# Nanobody replacements against XerC

The target is the tyrosine recombinase XerC from Mycobacteriales, possibly a single domain of it.

Target sequence: MTGDRYPDQQMPFAEPLPPQWQRFADLREDLLLNYSYNTARAYWNDLDEWFRWAVERDKDVLRLTEKDKKQYVALLRRRKYSESTIRRRTVTLRLLYRIKKNGRKNG

Starting nanobody, numbered sequentially along the chain: EVQLQASGGGLVQAGGSLRLSCAASRSISSFLAMGWYRQAPGKQRELVASITRGGKTYYPDSVKGRFAISRDNAENTVYLQMNSLKPEDTAVYYCNTLGRGLEQFWGQGTQVTVSS

The two are predicted to dock like this:
């Protein structure tokens, strides 16, 4: 069973973003349509947190360096997030970058 | 829950300038970004300027170099300076905000008409 995804359904809690971030929004939707509703909701929240953090620091969420990612992880540790939550958020960003890489040769 | 009041539109000759203002009902420092969009009859609404909380700006090529977005946190106001106006800039201009929850809030529009 491949889950709840149907070809013509969209993720029910995906929100539009301003046009300059449309590529992130599209990649997010592409990723999340592969998962069940509950998993997609959790990953959606993870990606929103990365996006919010990146925008606050005038960074491109699709081009974060390893230093950037370490800075975010350090912030989460200071705020007492569990290691399992930190790991899940890191995995979710990695999955997004994998979709970006696999789907793009000439953008 | 957020009220945005856009003003400053009007009729202007090609080559002229206008400054639009967008006053917010609460502190603009609480938003991730603010922006100006425009919509001409029969066309899609398009972004013409944005500014993040950190001050980074974005402009599409159609207005880059002619339009400038700025903000005044003390007055809770965002501005759009429009220079070298062209007839194709004729549109209703809207301001909006991107909140921390990634929700967007929209103001009422103000009409800009550029005559040749």
């Amino acid at each position: 069973m491949t889950g709840d995804r149907y070809p013509d359904q969209q993720m029910p809690f995906a929100e539009p973003l301003p046009p300059q971030w449309q590529r992130f929004a599209d990649l997010r939707e592409d990723l999340l349509l592969n998962y069940s509703y509950n998993t997609a909701r959790a990953y959606w929240n993870d990606l929103d947190e990365w996006f919010r953090w990146a925008v606050e620091r005038d960074k491109d969420v699709l081009r974060l360096t390893e230093k950037d990612k370490k800075q975010y992880v350090a912030l989460l540790r200071r705020r007492k997030y569990s290691e399992s939550t930190i790991r899940r958020r890191t995995v979710t960003l990695r999955l997004l970058y994998r979709i970006k890489k696999n789907g793009r040769k000439n953008g | 829950e957020v009220q945005l009041q856009a003003s400053g539109g009007g009729l202007v000759q090609a080559g002229g300038s206008l400054r639009l203002s967008c006053a917010a009902s609460r502190s603009i420092s609480s938003f991730l970004a603010m922006g100006w969009y425009r919509q001409a009859p029969g066309k899609q609404r398009e972004l013409v300027a944005s500014i993040t909380r950190g001050g980074k700006t974005y402009y599409p090529d159609s207005v880059k170099g002619r339009f400038a977005i700025s903000r005044d946190n003390a007055e809770n106001t965002v501005y759009l300076q429009m220079n070298s106006l062209k007839p194709e800039d004729t549109a209703v201009y809207y301001c909006n905000t991107l909140g921390r929850g990634l929700e967007q809030f929209w103001g009422q529009g103000t009409q800009v008409t550029v005559s040749s």

All structures and binding effects described here are predicted by computation, not measured in a laboratory.

## Around target Phe51 and Arg52

Q: What does Gly101Gln + Leu102Asn do to the starting nanobody?

A: It is predicted to bind far more weakly, so the starting design remains the parent. In the binder's CDR3 loop, Gly101 grazes target Arg52, while Leu102 rests against target Leu17, Asp48 and Phe51. The variant cannot be placed reliably. Polar asparagine may suit this partly hydrophobic patch poorly, though losing glycine's flexibility could also matter.

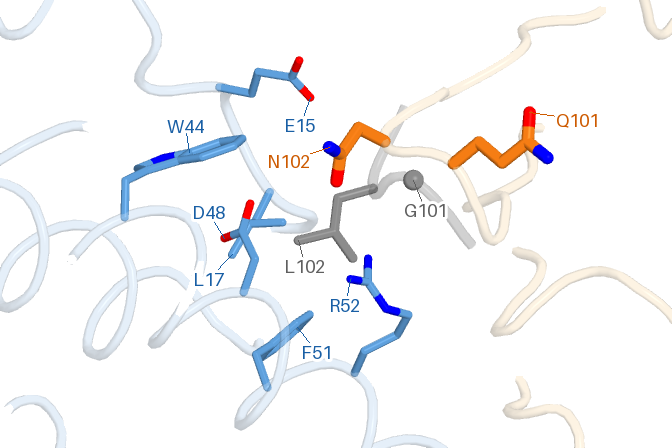
Gly101Gln + Leu102Asn laid onto the parent's pose near target Leu17, Phe51 and Arg52, with old side chains gray, new ones orange and target residues blue. Only one of the repeated predictions is pictured each time, with dashes for its possible hydrogen bonds; the description keeps to bonds found in a majority of the models.

Q: How does Thr52Ser + Arg100Phe + Leu102Val fare?

A: The result is a large predicted loss, with no dependable binding position. In the parent, CDR2 Thr52 hydrogen-bonds to target Asp58, and the backbone of CDR3 Arg100 to target Arg52. Valine is hydrophobic but may be too short to do Leu102's job, although the three effects cannot be separated.

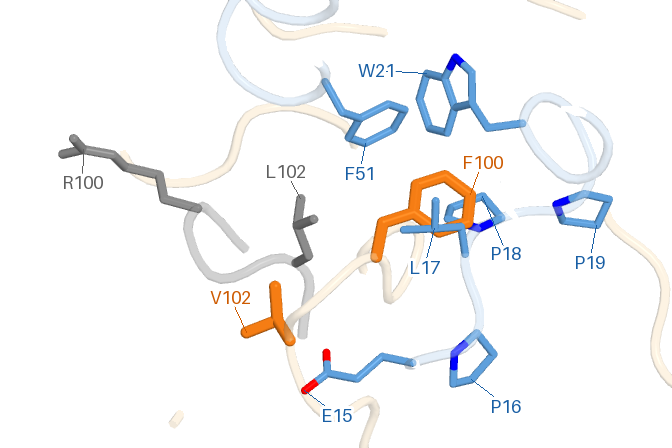
Arg100Phe + Leu102Val laid onto the parent's pose, with target Leu17, Trp21 and Phe51.

Q: What follows from Ala33Ile + Tyr58Asn?

A: Predicted affinity is much lower, and the complex becomes uncertain. The binder's Ala33, in CDR1, only brushes target Trp21, and its Tyr58, in CDR2, lies against target Gln20. Isoleucine may crowd the first site, or asparagine may lack the ring surface useful at the second.

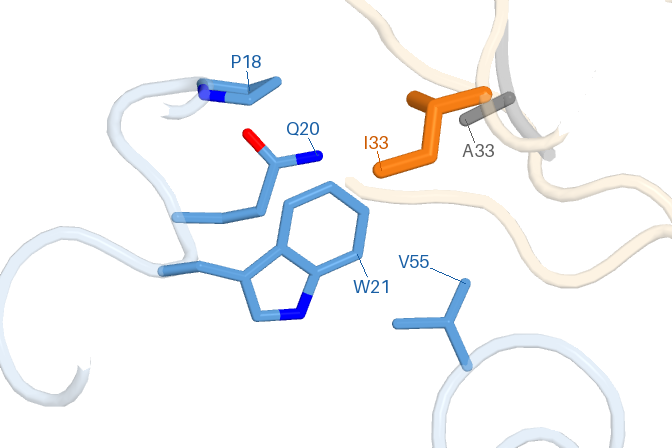
Ala33Ile laid onto the parent's pose beside target Trp21 and Val55.

Q: What is the effect of Arg100Pro + Leu102Ser?

A: This pair is predicted to bind far more weakly, and no trustworthy pose emerges. Proline restricts the backbone where the parent hydrogen-bonds to target Arg52. Serine gives up the hydrocarbon surface that Leu102 presents to target Leu17 and Phe51. Either could be responsible.

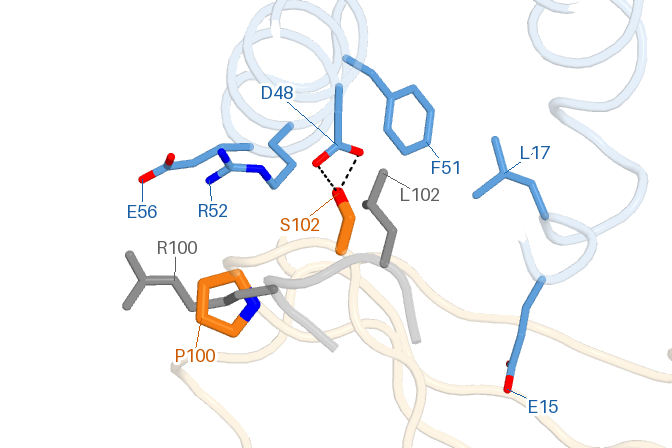
Arg100Pro + Leu102Ser near target Leu17, Phe51 and Arg52.

Q: Where does Arg53Met + Leu102Gly lead?

A: It leads to a predicted loss and an unresolved binding position, leaving the parent unchanged. Methionine cannot form the salt bridge that CDR2 Arg53 makes with target Glu56, and glycine removes the side chain lying on target Phe51. Both plausibly cost something, but neither is tested alone.

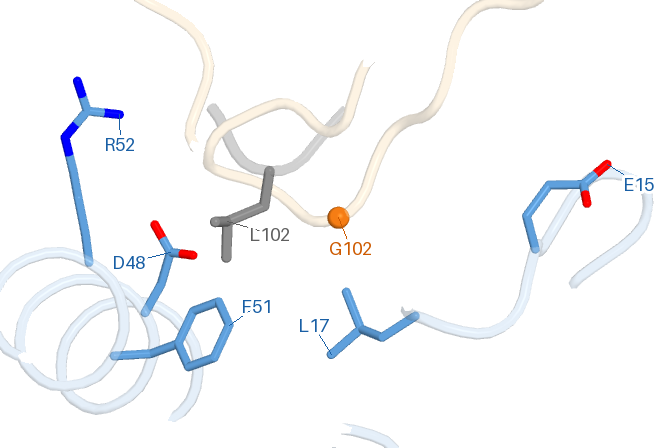
Leu102Gly beside target Leu17, Asp48 and Phe51.

## Around target Glu56 and Pro18

Q: What does Gly54Asp do?

A: It causes a large predicted loss, without a credible pose. Gly54, in the binder's CDR2, sits just within reach of target Asp58, with target Glu56 nearby. Adding a carboxylate beside those acidic residues probably brings charge repulsion.

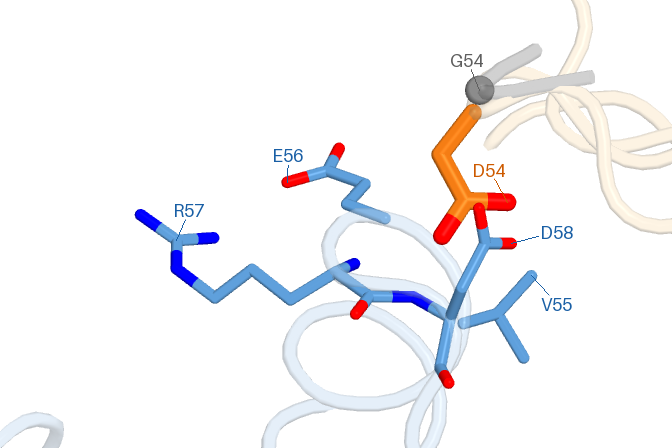
Gly54Asp laid onto the parent's pose near target Glu56, Arg57 and Asp58.

Q: How does the design respond to Gln104Trp?

A: Predicted affinity is far lower. The parent's Gln104, in CDR3, hydrogen-bonds to the backbone of target Pro16 and leans on target Pro18. Tryptophan can stack on prolines, but this variant finds no convincing placement, suggesting that its double ring is too bulky here.

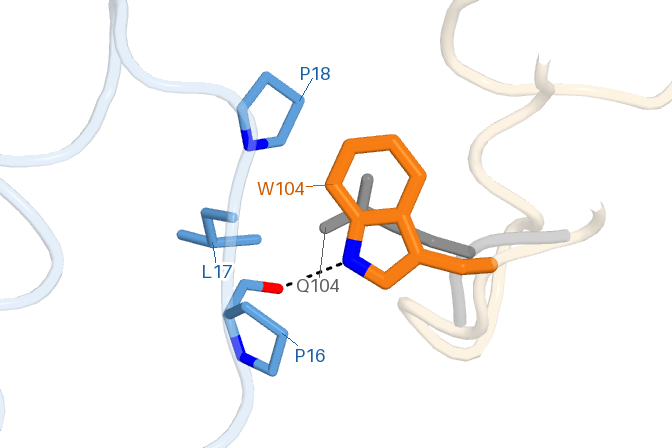
Gln104Trp beside target Pro16, Leu17 and Pro18.

Q: What comes of Arg53Ser + Tyr58His + Arg100Tyr?

A: The variant is predicted to bind more tightly and becomes the parent. Tyr100 keeps the backbone hydrogen bond to target Arg52, lies against both Arg52 and Glu56 of the target, and adds a hydrogen bond to Glu56. His58 takes over the contact with target Gln20.

Ser53 gives up the salt bridge and only skims target Glu56. Binder Leu32 also loses its contact with Glu56, and binder Thr52 its bond to target Asp58. Exchanging a positive charge near target Arg52 for a hydrogen-bonding ring may outweigh these costs, but the gain belongs to the three replacements together.

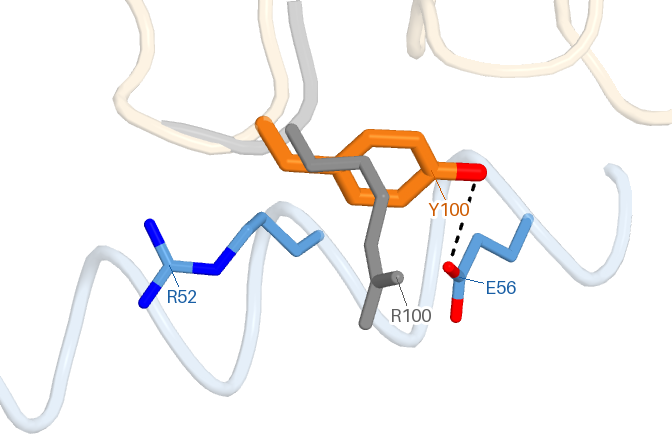
Arg100Tyr with target Arg52 and Glu56.

Q: What happens with Leu32Phe + Tyr100Trp?

A: Predicted affinity is much lower, and the pose is no longer reliable. The parent's Leu32, in CDR1, fits against target Phe51, Arg52 and Val55, while Tyr100 engages target Arg52 and Glu56. Both replacements add bulk against the same helix, and tryptophan lacks tyrosine's hydroxyl, so crowding or a missing hydrogen bond could explain the result.

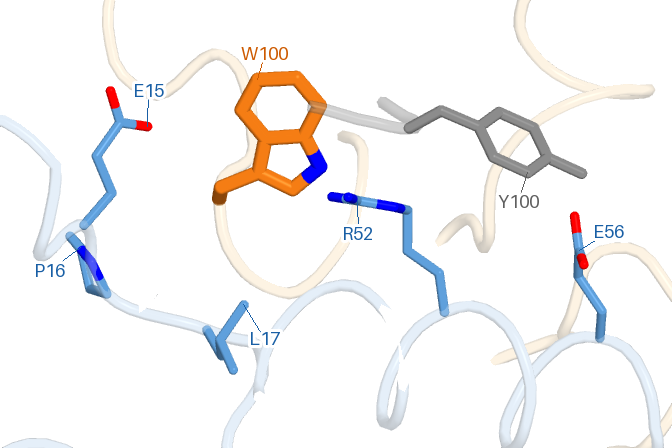
Tyr100Trp laid onto the parent's pose near target Arg52 and Glu56.

Q: How does Gly54Leu turn out?

A: It gives a predicted gain and is carried forward. Where glycine scarcely reaches target Glu56, leucine settles against Glu56 and Arg57. Charged side chains have hydrocarbon stems, which leucine can probably cover without the repulsion suspected for aspartate.

The rest of the binder adjusts. Leu32 trades target Phe51 for Glu56, framework Leu47 moves from target Pro19 to Gln20, and Thr52 gains a hydrogen bond to the backbone of target Glu56. Ser50 loses its bond to target Gln20.

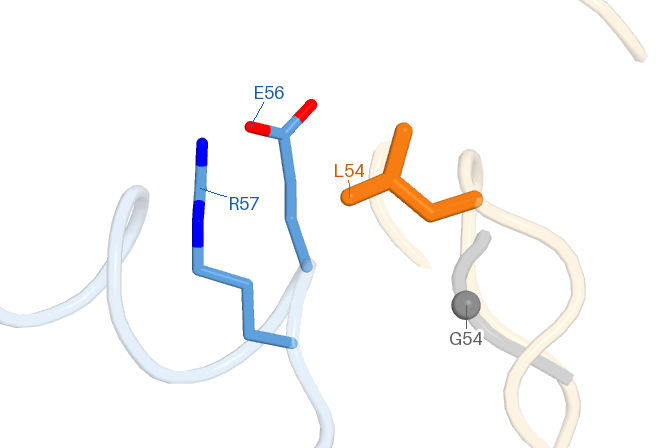
Gly54Leu with target Glu56 and Arg57.

## The target's proline-rich loop and Trp21

Q: What is the outcome of Leu54Met + Leu98Tyr?

A: The design is predicted to bind far more weakly, with no clear placement. In the parent, Leu54 covers target Glu56 and Arg57, and CDR3 Leu98 nestles among target Pro18, Trp21 and Phe51. A larger, more polar tyrosine may not fit that hydrophobic cluster, though methionine could share the blame.

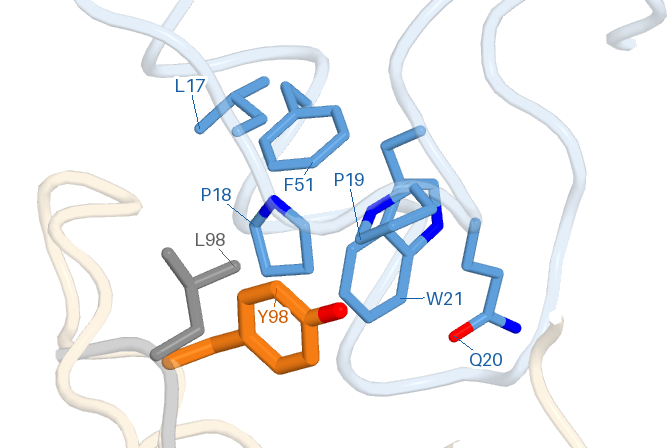
Leu98Tyr laid onto the parent's pose among target Pro18, Trp21 and Phe51.

Q: What does Ala33Val change?

A: Predicted affinity is lower, so alanine stays. Valine turns light contacts with target Trp21 and Val55 into close packing, and binder Leu102 gains a contact with target Arg52. These added contacts do not explain the loss. The branched side chain might introduce strain, and a fuller interface is not necessarily a better one.

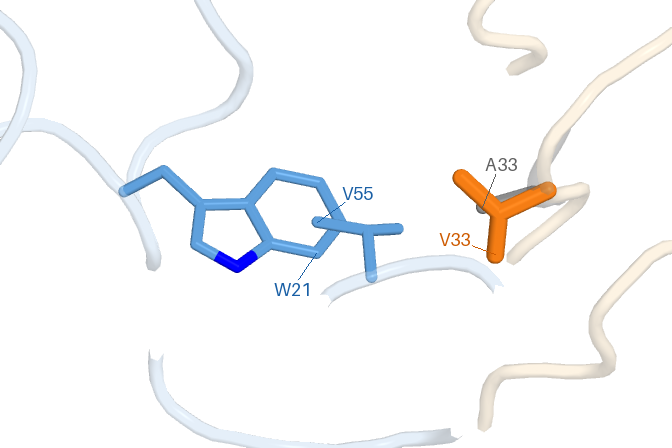
Ala33Val next to target Trp21 and Val55.

Q: How does Lys56Leu + Gln104Val compare with the parent?

A: It is predicted to bind more tightly and becomes the new parent. Leu56, in CDR2, lies against target Arg57 and Asp58 as lysine did, but without a charge. Val104 gives up the hydrogen bond to target Pro16 while staying against target Leu17 and Pro18. Binder Trp106 now meets Pro18, as binder Asn96 and Leu98 lose contact with it.

A compact hydrophobic residue at 104 may suit this nonpolar loop and leave room for Trp106, although neither replacement is tested separately.

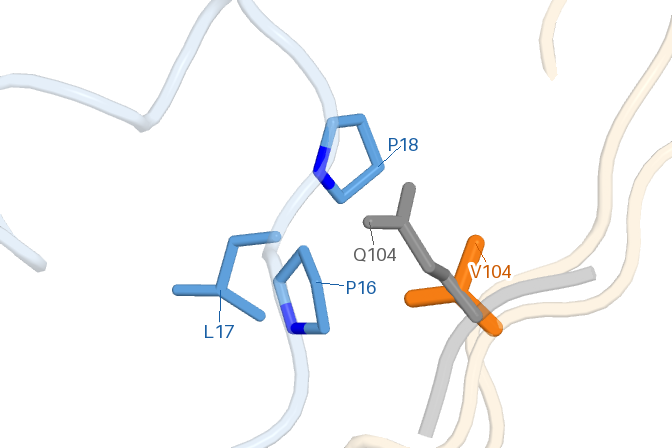
Gln104Val beside target Pro16, Leu17 and Pro18.

## CDR3 and the neighboring loops

Q: What does Leu102Tyr do?

A: It produces a large predicted loss. Leucine rests on target Asp48, Phe51 and Arg52, whereas tyrosine leaves that surface and merely brushes target Glu15. Because this replacement is made alone, it points directly to position 102, where the site seems to need leucine's size and shape.

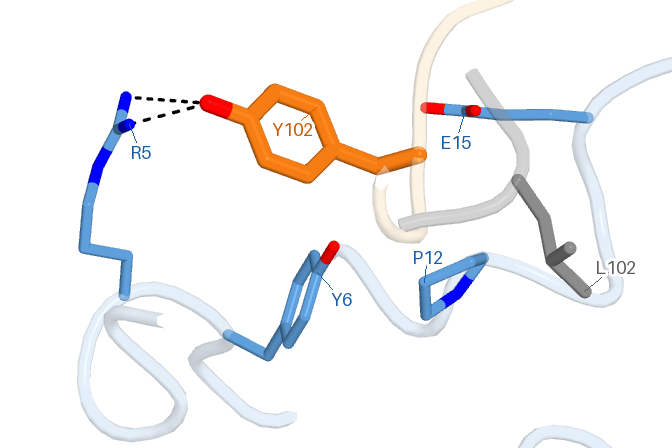
Leu102Tyr with the old binder laid onto the new pose, near target Tyr6, Pro12 and Glu15.

Q: What results from Leu32Arg + Ser50Asp + Leu102Ile?

A: Predicted affinity is far lower, and the binder's position is in doubt. Leu32 had covered target Arg52, Val55 and Glu56, so arginine puts a positive charge near another. Aspartate adds a charge where CDR2 Ser50 grazed target Gln20. Isoleucine branches differently from leucine and may fit target Phe51 less well. The individual costs are unknown.

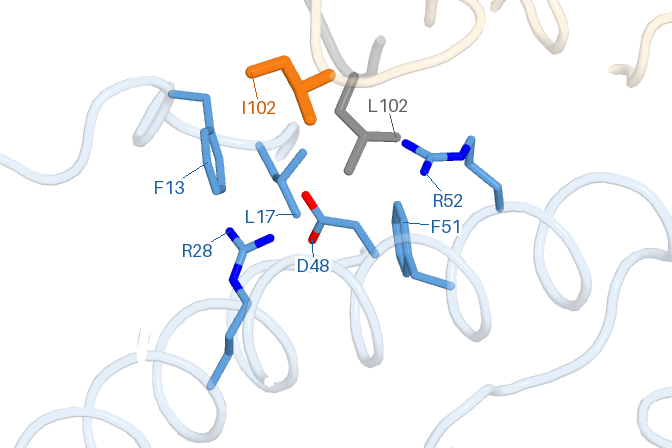
Leu102Ile laid onto the parent's pose near target Asp48, Phe51 and Arg52.

Q: How does Ala33Ser + Asn96Asp + Glu103Ile fare?

A: It is predicted to bind much more weakly, with no dependable pose. The original residues make only glancing contacts: Ala33 with target Trp21 and Val55, and CDR3 Asn96 and Glu103 with target Pro18 and Glu15, respectively. Those contacts explain little, though added polarity near Trp21 and Pro18 may be unfavorable.

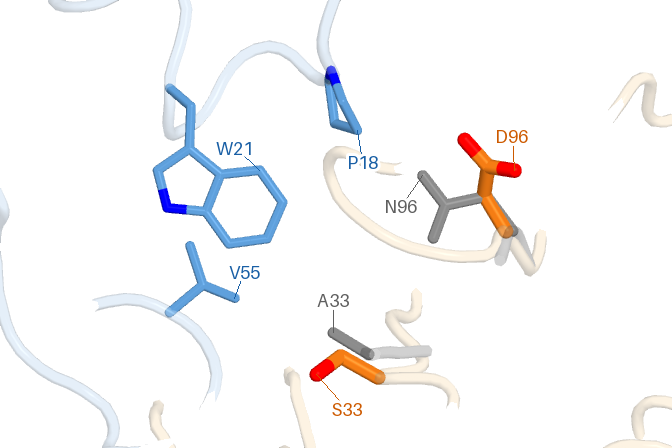
Ala33Ser + Asn96Asp laid onto the parent's pose, with target Pro18, Trp21 and Val55.

Q: What is the effect of Leu32Trp + Ser50Gln + Thr57Ile?

A: A large predicted loss follows, and the complex cannot be modelled with confidence. Tryptophan may overfill the space Leu32 occupies against target Arg52, Val55 and Glu56. In CDR2, Ser50 and Thr57 only skirt target Gln20 and Asp58, respectively, but their larger replacements could also interfere.

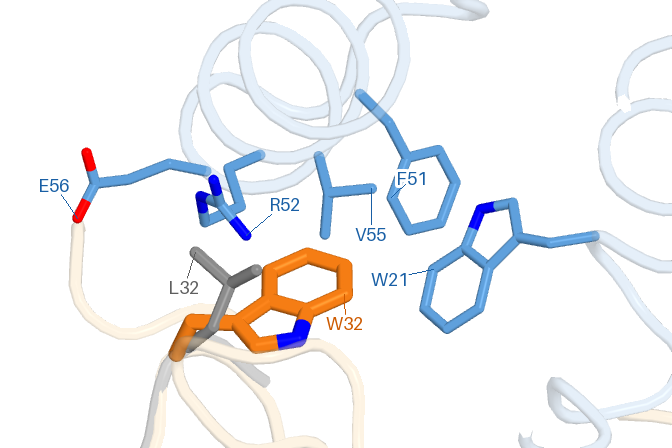
Leu32Trp laid onto the parent's pose near target Arg52, Val55 and Glu56.

Q: What happens with His58Tyr + Val104Leu?

A: The pair is predicted to bind far more weakly. His58 rests on target Asp58, which the restored tyrosine hardly reaches. Leu104 keeps target Pro18 but loses Leu17, and binder Trp106 also comes away from Pro18. The longer side chain at 104 may disturb this packing, though the change at 58 could matter as much.

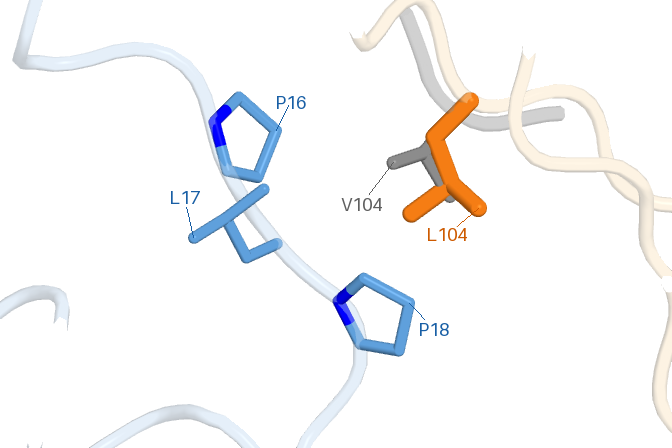
Val104Leu beside target Pro16, Leu17 and Pro18.

Q: What does Phe31Met do?

A: Predicted affinity is essentially unchanged, and the parent is kept. Neither phenylalanine nor methionine at this CDR1 position makes lasting contact with the target, which probably explains why the exchange matters so little.

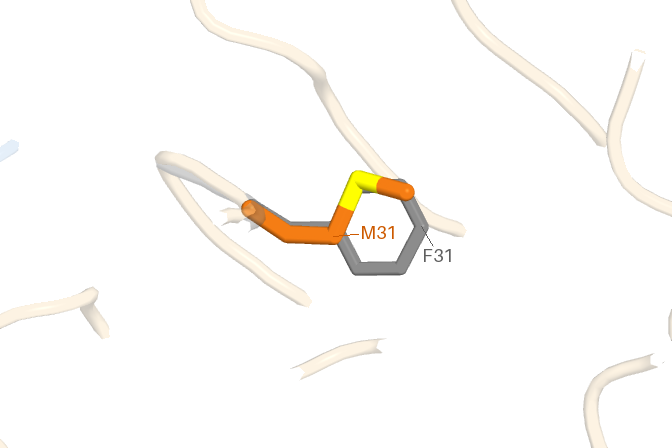
Phe31Met, with no target residue close enough to be drawn.

## What the predictions favor

The best design carries Arg53Ser + Gly54Leu + Lys56Leu + Tyr58His + Arg100Tyr + Gln104Val. It has a confidently modelled interface and is predicted to bind far more tightly than the starting nanobody.

Its sequence: EVQLQASGGGLVQAGGSLRLSCAASRSISSFLAMGWYRQAPGKQRELVASITSLGLTHYPDSVKGRFAISRDNAENTVYLQMNSLKPEDTAVYYCNTLGYGLEVFWGQGTQVTVSS

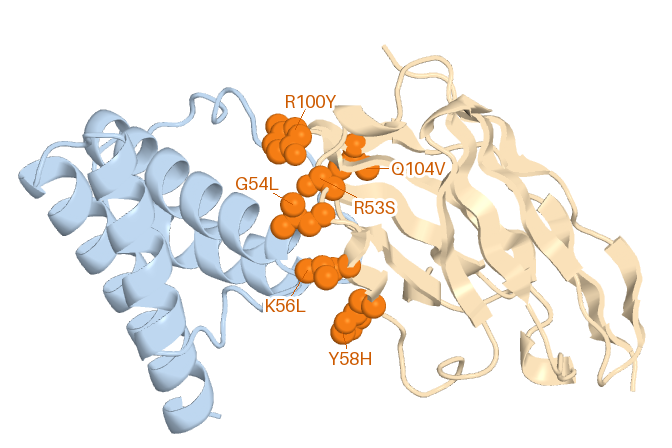
The whole final complex, with the target pale blue, the binder pale orange and side chains that differ from the start as orange spheres.

Along the target helix from Asp48 to Arg57, the predictions favor uncharged side chains of well-matched size. Binder Leu102 covers target Asp48, Phe51 and Arg52, and binder Leu32 covers target Arg52, Val55 and Glu56. Every variant replacing either leucine is a predicted loss, though most carry other changes. Binder Tyr100, Ser53 and Thr52 supply hydrogen bonds to target Glu56, and the backbone of Tyr100 bonds to target Arg52. Binder Leu54, Leu56 and His58 pack along target Glu56 to Asp58.

At the target's proline-rich loop, the predictions favor compact Val104 against Leu17 and Pro18. The binder's framework residues Tyr37 and Trp106 cover target Pro18 and Pro19, its Tyr37 and Leu47 meet target Gln20, and its Leu98 rests on target Trp21.

The clearest things to avoid in the binder, each a predicted loss on its own, are aspartate at 54, tyrosine at 102, tryptophan at 104 and valine in place of the small Ala33.